Biochemist: The target is a carrier domain-containing protein from Betaproteobacteria: MPHENEKNDLELIRNFLKDRIGPAQTEKIVPEATLTDLGIDSLMQVELLFEFEDKTGISVPTDIPPPKTVGELLQQLKEIRSRQAIK

The starting design is a minibinder: SEEELEELLAKIIRRRLEEKRPYIKPYIKQEIKEALAKEGEEEEEEELDEEVEDIIEDAVDEAIDILMERLLKKLLKKAKSQ

A model of the two together, with the target as the first chain:
């Protein structure tokens, strides 16, 4: 169910960012939004990836480049899941 | 004891963070190099690569320490709330 996984990943991102950037900013979490404009720095991105690993059991590879937008982040999580499903 | 459990969790978290050092370092390196380029030190970047690399490694070490503390605190908070 690829649509259900994408919804779960978006929910994970929104919950993570709600605690970090506050509920007033969560409405700005759209695919075209840049992570830096939302106030999301490198450490927050690493924390998000660790939370993803903890909740899914999927190891995040180190060869995936830093995402620029929320949409790119969602694509990366989808790609990571796809690599786990093949193996 | 709880103190021994916390020490074990901290070691596990630090090990995981060190495994992700190749992921963390490019972010830090890019931010430092962009800051130096903004200061107009682009020509010095090549001669400062060794000094900049030392700065980057120190920043990555600090980032790992910060992340370890945040992740450990978060894990312990979840355990107490259950």
């Amino acid at each position: 169910m690829p649509h259900e996984n994408e919804k779960n990943d978006l929910e994970l991102i929104r919950n993570f960012l709600k605690d970090r950037i506050g509920p007033a900013q969560t409405e700005k979490i759209v695919p075209e939004a840049t992570l830096t404009d939302l106030g999301i720095d490198s450490l927050m991105q690493v924390e998000l990836l660790f939370e993803f690993e903890d909740k899914t059991g999927i190891s995040v590879p180190t060869d995936i480049p830093p995402p620029k937008t929320v949409g790119e982040l969602l694509q990366q999580l989808k790609e990571i899941r796809s690599r786990q499903a093949i193996k | 004891s709880e103190e021994e459990l916390e020490e074990l969790l901290a070691k596990i978290i630090r090990r995981r963070l060190e495994e992700k050092r190749p992921y963390i370092k490019p972010y830090i390196k890019q931010e430092i190099k962009e800051a130096l380029a903004k200061e107009g030190e682009e020509e010095e970047e090549e001669e400062l690569d060794e000094e900049v690399e030392d700065i980057i490694e120190d920043a990555v070490d600090e980032a790992i320490d910060i992340l370890m503390e945040r992740l450990l605190k978060k894990l312990l908070k979840k355990a107490k709330s259950q």

How does it sit?

Structural biologist: Two binder helices cover a hydrophobic patch formed by the target's Leu43, Val46, Leu49 and Phe50, with salt bridges to the acidic residues around it. Every structure and outcome here is computed by a prediction model, not measured. Each candidate is compared with the baseline, the best design so far.

Biochemist: Take L17A with Y23R. In helix 1, Leu17 rests on target Phe50 and Tyr23 on target Leu49.

Structural biologist: The calculation disfavors the pair and finds no reliable placement. Shrinking one side chain and charging the other probably weakens hydrophobic packing, though either could be responsible.

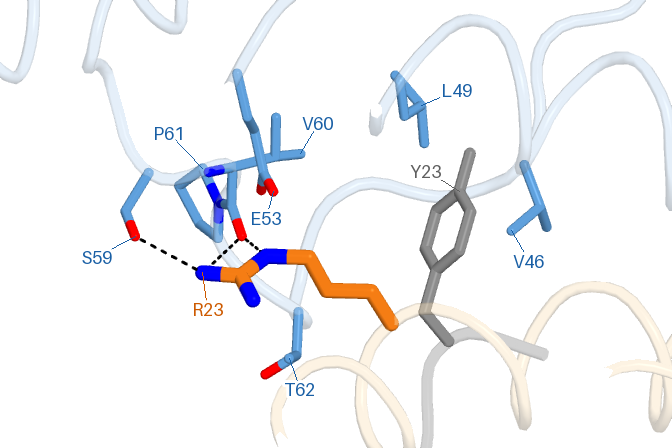
Y23R near target Leu49 and Val60, with the old side chain gray, the new one orange and target residues blue. Here and below, any dashes link polar atoms that lie close in one sampled model; some don't hold up in repeat predictions, and the text doesn't count them.

Biochemist: What about R16H with K74R? Arg16 touches target Phe50 and pairs with Glu53 and Asp54. Lys74, in helix 2, pairs with target Glu51 near target Arg20.

Structural biologist: Predicted stability is about the same, so the baseline stays. The binder shifts, His16 makes no lasting contact, and Arg74 lies against target Arg20 despite their like charges. New packing by binder Tyr27 may compensate.

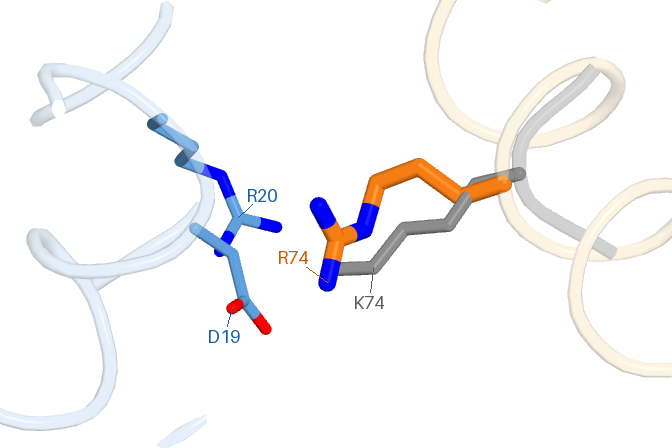
K74R by target Asp19 and Arg20, with the old binder superimposed on the new pose.

Biochemist: E31S changes a helix 1 residue that hydrogen-bonds to target Ser42.

Structural biologist: The calculation has no real preference. Ser31 keeps that bond, suggesting that a small polar group is enough.

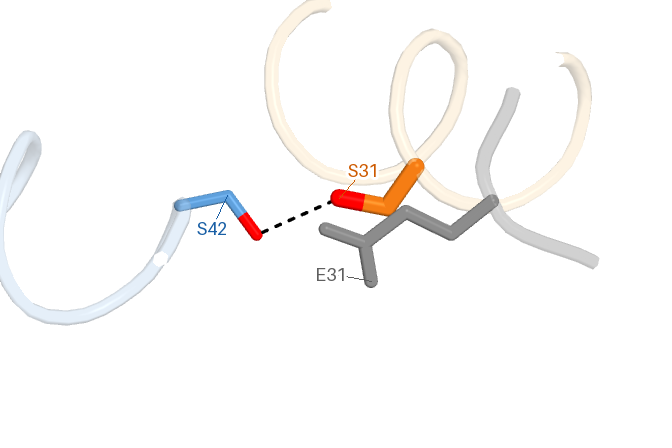
E31S beside target Ser42.

Biochemist: And Y27H with L67K? Tyr27 touches the target's Ser42, Gln45 and Pro66, hydrogen-bonding to Gln45. Leu67, in helix 2, contacts target Leu43, Val46 and Glu47.

Structural biologist: This candidate is strongly disfavored, with no dependable pose. Burying lysine's charge could be costly, as could a smaller, more polar ring at 27.

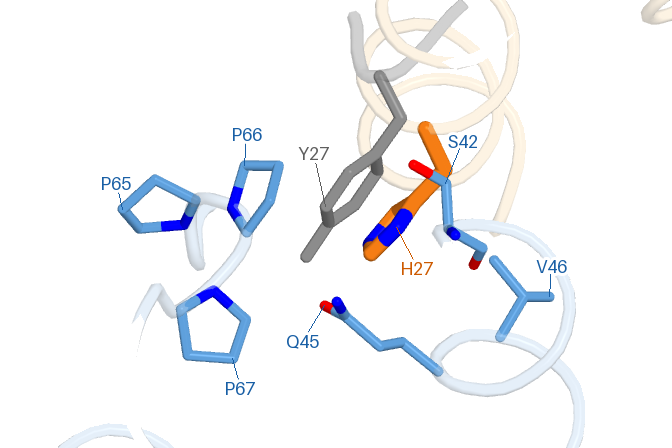
Y27H near target Ser42, Gln45 and Pro66.

Biochemist: L17K replaces the leucine on target Phe50, while A63K changes a helix 2 residue that grazes target Leu43.

Structural biologist: Together they are predicted to destabilize the complex, and the binder's position becomes uncertain. Both put charge beside hydrophobic side chains, a plausible penalty.

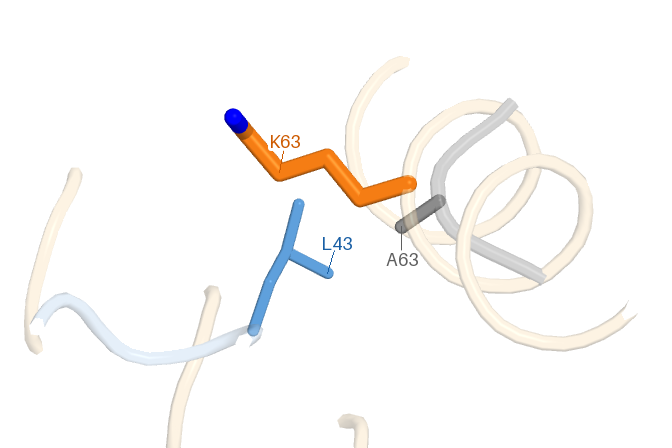
A63K beside target Leu43.

Biochemist: Suppose L17K comes with I66V instead? Ile66 only brushes target Leu43.

Structural biologist: That is disfavored too, again without a trustworthy pose. I66V is conservative, so suspicion falls on losing Leu17's packing against target Phe50, although Leu17 is never changed alone.

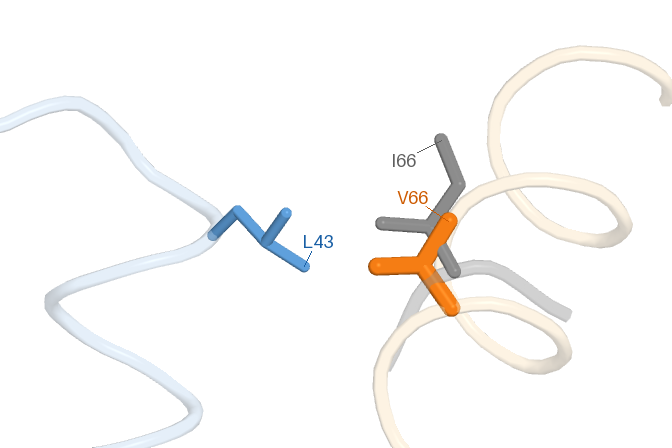
I66V beside target Leu43.

Biochemist: Next, K20R with L71W. Binder Lys20 and Leu71 both touch target Phe50. The lysine also pairs with target Glu53 and hydrogen-bonds to the Val60 backbone.

Structural biologist: The prediction hardly moves. Both replacements still touch target Phe50, and binder Arg20 keeps the salt bridge but not the backbone bond. Preserving charge and hydrophobic character seems sufficient.

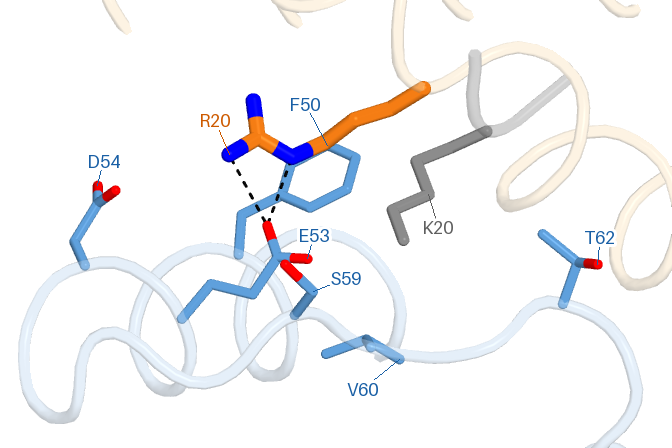
K20R among target Phe50, Glu53 and Val60.

Biochemist: Y27F removes the hydroxyl from the ring that hydrogen-bonds to target Gln45.

Structural biologist: It is neither favored nor disfavored. Phe27 loses the bond but keeps the packing and adds target Pro67, so the ring appears to matter more than its hydroxyl.

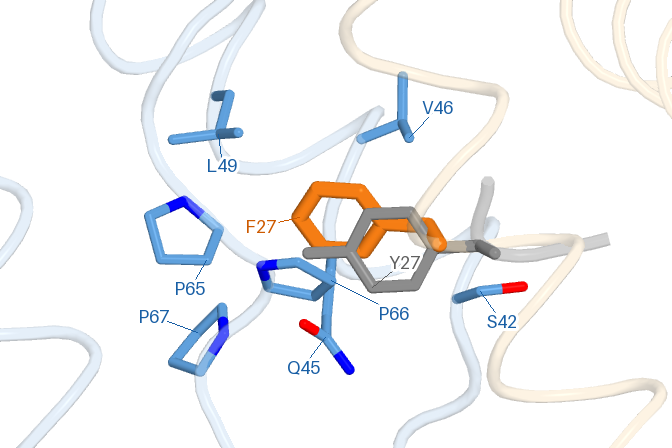
Y27F near target Gln45, Pro66 and Pro67.

Biochemist: What does R16H do alone, given arginine's contacts with target Phe50, Glu53 and Asp54?

Structural biologist: Predicted stability is essentially unchanged. His16 gives up those contacts, while binder Ile24 and Tyr27 gain hydrophobic ones. The salt bridges look dispensable here, perhaps because water competes for them.

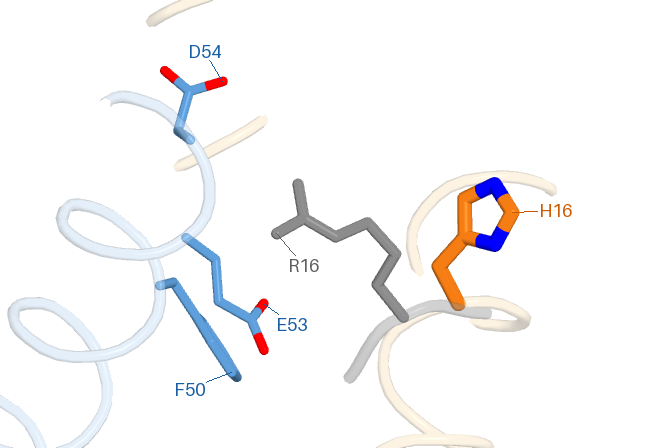
R16H near target Phe50, Glu53 and Asp54.

Biochemist: Consider R70K with L71M in helix 2. Arg70 pairs with target Glu47 close to target Arg20, and Leu71 touches target Phe50.

Structural biologist: The calculation puts it level with the baseline. Lys70 keeps the salt bridge without crowding target Arg20, while Met71 loses steady contact. Those effects may cancel, or both may be small.

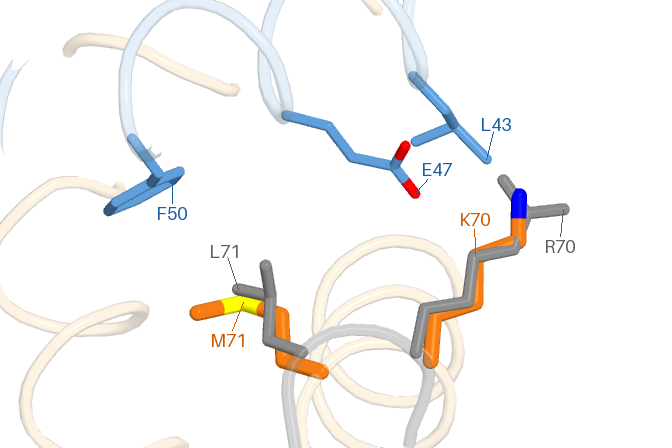
R70K and L71M near target Leu43, Glu47 and Phe50.

Biochemist: How about I24L with K74E? Ile24, in helix 1, sits on target Val46, and Lys74 pairs with target Glu51.

Structural biologist: Neither stabilization nor destabilization is predicted, so the starting design remains the baseline. Leu24 covers the same valine and Glu74 finds no stable partner, suggesting that this salt bridge contributes little.

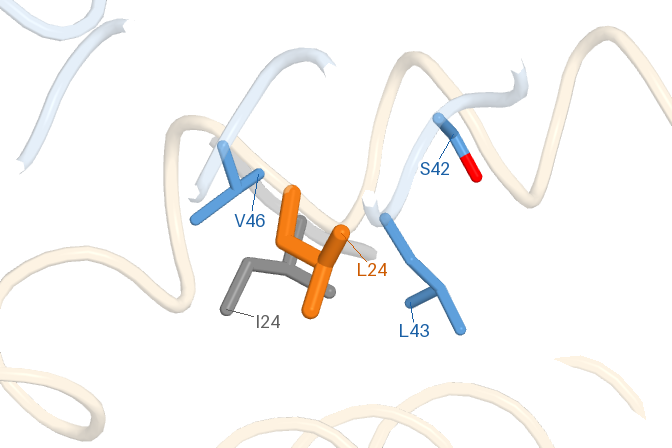
I24L near target Leu43 and Val46.

Biochemist: Then Y23L with E41G. Tyr23 lies on target Leu49, and Glu41 is in a binder loop with no regular target contact.

Structural biologist: The calculation strongly favors this candidate, which becomes the baseline. Leu23 reaches target Thr62 as well as Leu49, and binder Arg16 and Lys20 gain hydrogen bonds. A compact aliphatic side chain may seat better here. Gly41 stays off the target, but it could affect the loop, so the credit cannot be divided.

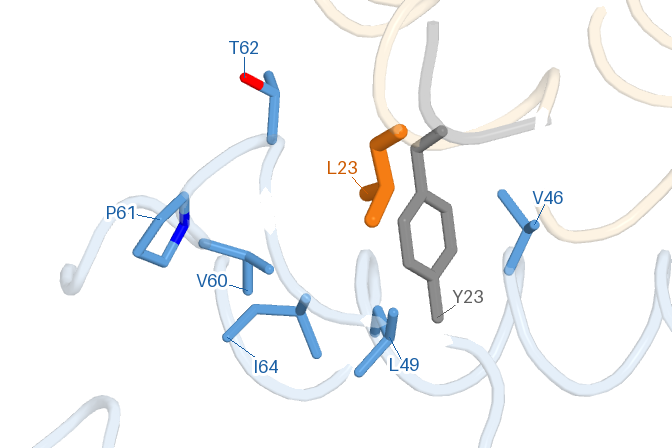
Y23L near target Leu49, Val60 and Thr62.

Biochemist: From there, L23F with I28Y? Leu23 contacts target Leu49 and Thr62, while Ile28 just skims target Ser42 and Leu43.

Structural biologist: These are predicted to destabilize the complex. Phe23 adds target Val60 and Tyr28 meets target Ser42, but binder Tyr27 and Gln30 lose proline contacts, and Leu67 leaves target Val46. The extra bulk may disturb the neighbors' fit.

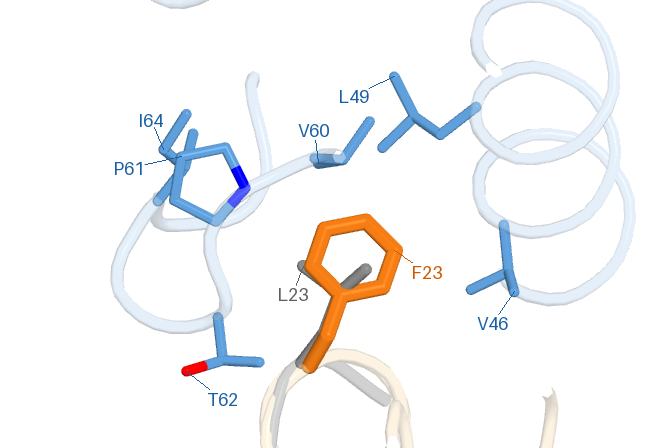
L23F near target Leu49, Val60 and Thr62.

Biochemist: What of P26A with Y27F? Pro26, in helix 1, grazes target Pro66. Tyr27 now touches target Gln45, Val46, Leu49 and Pro65 through Pro67.

Structural biologist: The pair is favored, and both mutations join the baseline. Ala26 remains peripheral, Phe27 contacts target Gln45, Leu49, Pro66 and Pro67, and Leu23 gains target Ile64. Alanine may regularize the helix, but Y27F made no difference only in the earlier background, so either could contribute here.

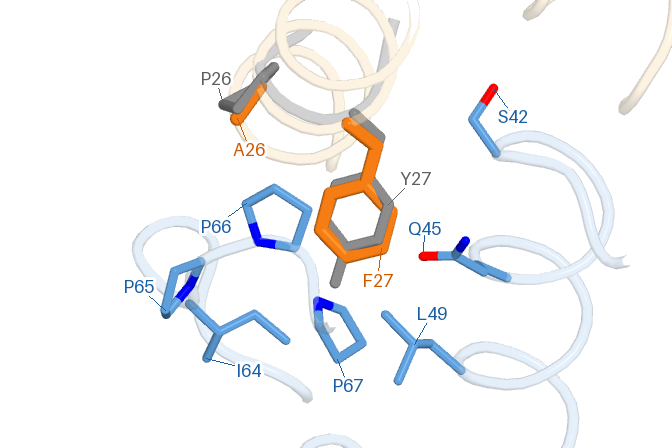
P26A and Y27F near target Gln45, Leu49, Pro66 and Pro67.

Biochemist: R16I with L67M changes the arginine on target Phe50, Glu53 and Asp54, and the leucine on target Leu43, Val46 and Glu47.

Structural biologist: A large destabilization is predicted. Ile16 makes no sustained contact, Met67 keeps only target Leu43 and Val46, and binder Lys20 loses its hydrogen bonds to target Ser59 and Val60. Since histidine was tolerated at 16 earlier, lost salt bridges may not be the whole explanation; methionine could also fit poorly.

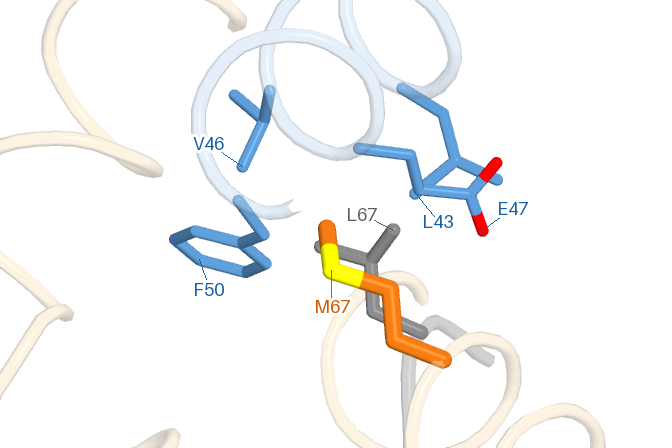
L67M near target Leu43, Val46 and Glu47.

Biochemist: And R70Y alone? Arg70 forms a salt bridge with target Glu47.

Structural biologist: It is predicted to stabilize the complex and is carried forward. Tyr70 lies against target Leu43, which binder Ile28 and Leu71 now contact too. Covering that leucine apparently outweighs the salt bridge.

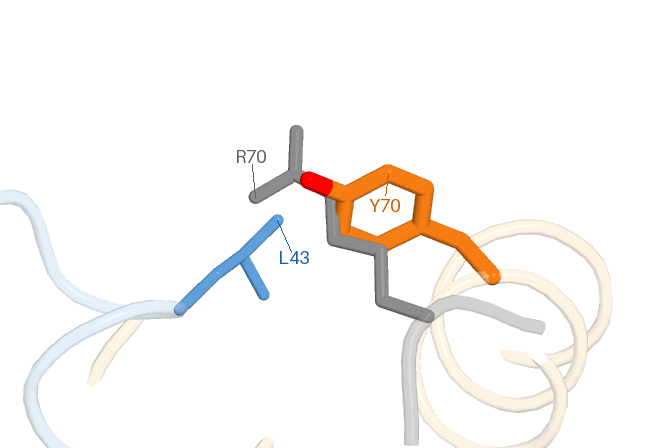
R70Y beside target Leu43, with the old binder superimposed on the new pose.

Biochemist: Now Y70E with K74I. Tyr70 covers target Leu43, and Lys74 now pairs with target Glu47, still near target Arg20.

Structural biologist: The calculation disfavors it. Ile74 reaches target Leu43, but Glu70 scarcely does, and binder Ile28 loses it. Losing the ring, bringing an acid near target Glu47 or removing the salt bridge could each be responsible.

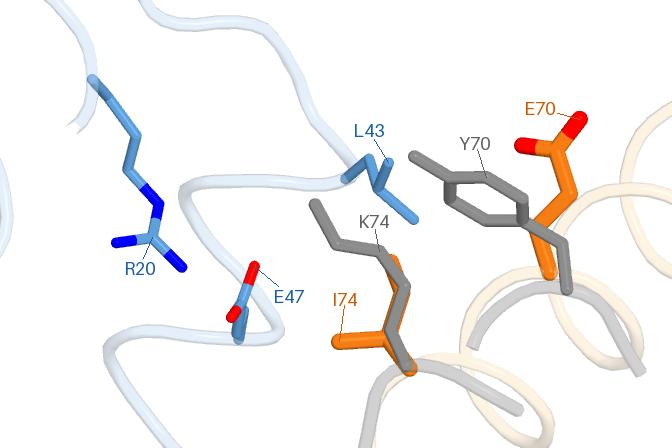
Y70E and K74I near target Arg20, Leu43 and Glu47.

Biochemist: What if K74I, replacing that partner of target Glu47, comes with E19P? Glu19, in helix 1, lightly touches target Thr62.

Structural biologist: That is heavily disfavored, and no convincing pose emerges. Proline may distort the helix beside binder Lys20, though K74I could share the blame.

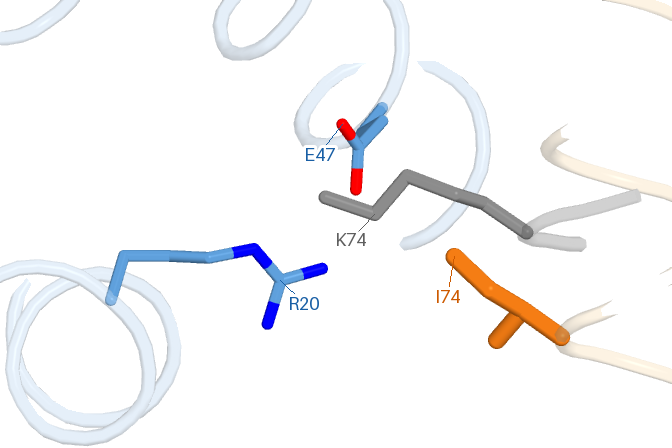
K74I near target Arg20 and Glu47, with the variant superimposed on the earlier design's pose.

Biochemist: Which design comes out best overall?

Structural biologist: The one carrying Y23L, P26A, Y27F, E41G and R70Y, strongly favored over the start and with a confidently predicted interface: SEEELEELLAKIIRRRLEEKRPLIKAFIKQEIKEALAKEGGEEEEEELDEEVEDIIEDAVDEAIDILMEYLLKKLLKKAKSQ

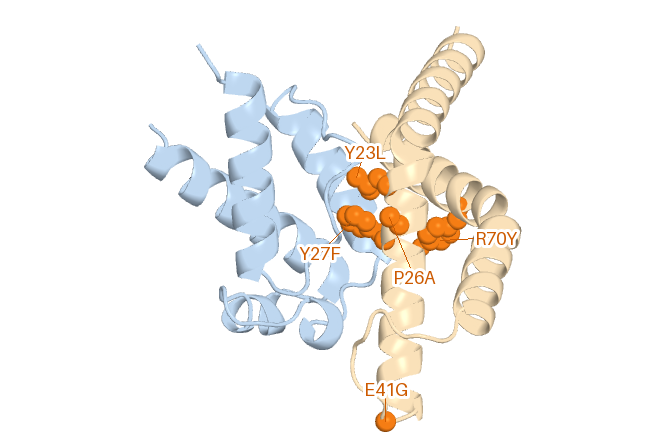
The final complex, with the target pale blue, the binder pale orange and side chains that differ from the start as orange spheres.

Biochemist: So what does this target want from a binder?

Structural biologist: The predictions favor well-fitted hydrophobic coverage. On helix 1, that means Leu17 against target Phe50, a compact leucine at 23 against target Leu49, Thr62 and Ile64, an aliphatic residue at 24 on target Val46, and phenylalanine at 27 along the target's prolines. Target Leu43 is best covered by binder Tyr70, helped by Ile28 and Leu71.

Around that core, the predictions support a positive residue at binder position 20 for target Glu53 and a hydrogen-bonding group at 31 for target Ser42. Binder Arg16 and Lys74 look replaceable in the starting design, but the later candidates changing them are all disfavored, so keeping them is prudent.

The calculation argues against charge at binder positions 17, 23 or 67, an acid at 70, methionine at 67, aromatic bulk at both 23 and 28, and proline at 19. Those warnings all come from paired mutations, so each is an inference about what the predictions favor.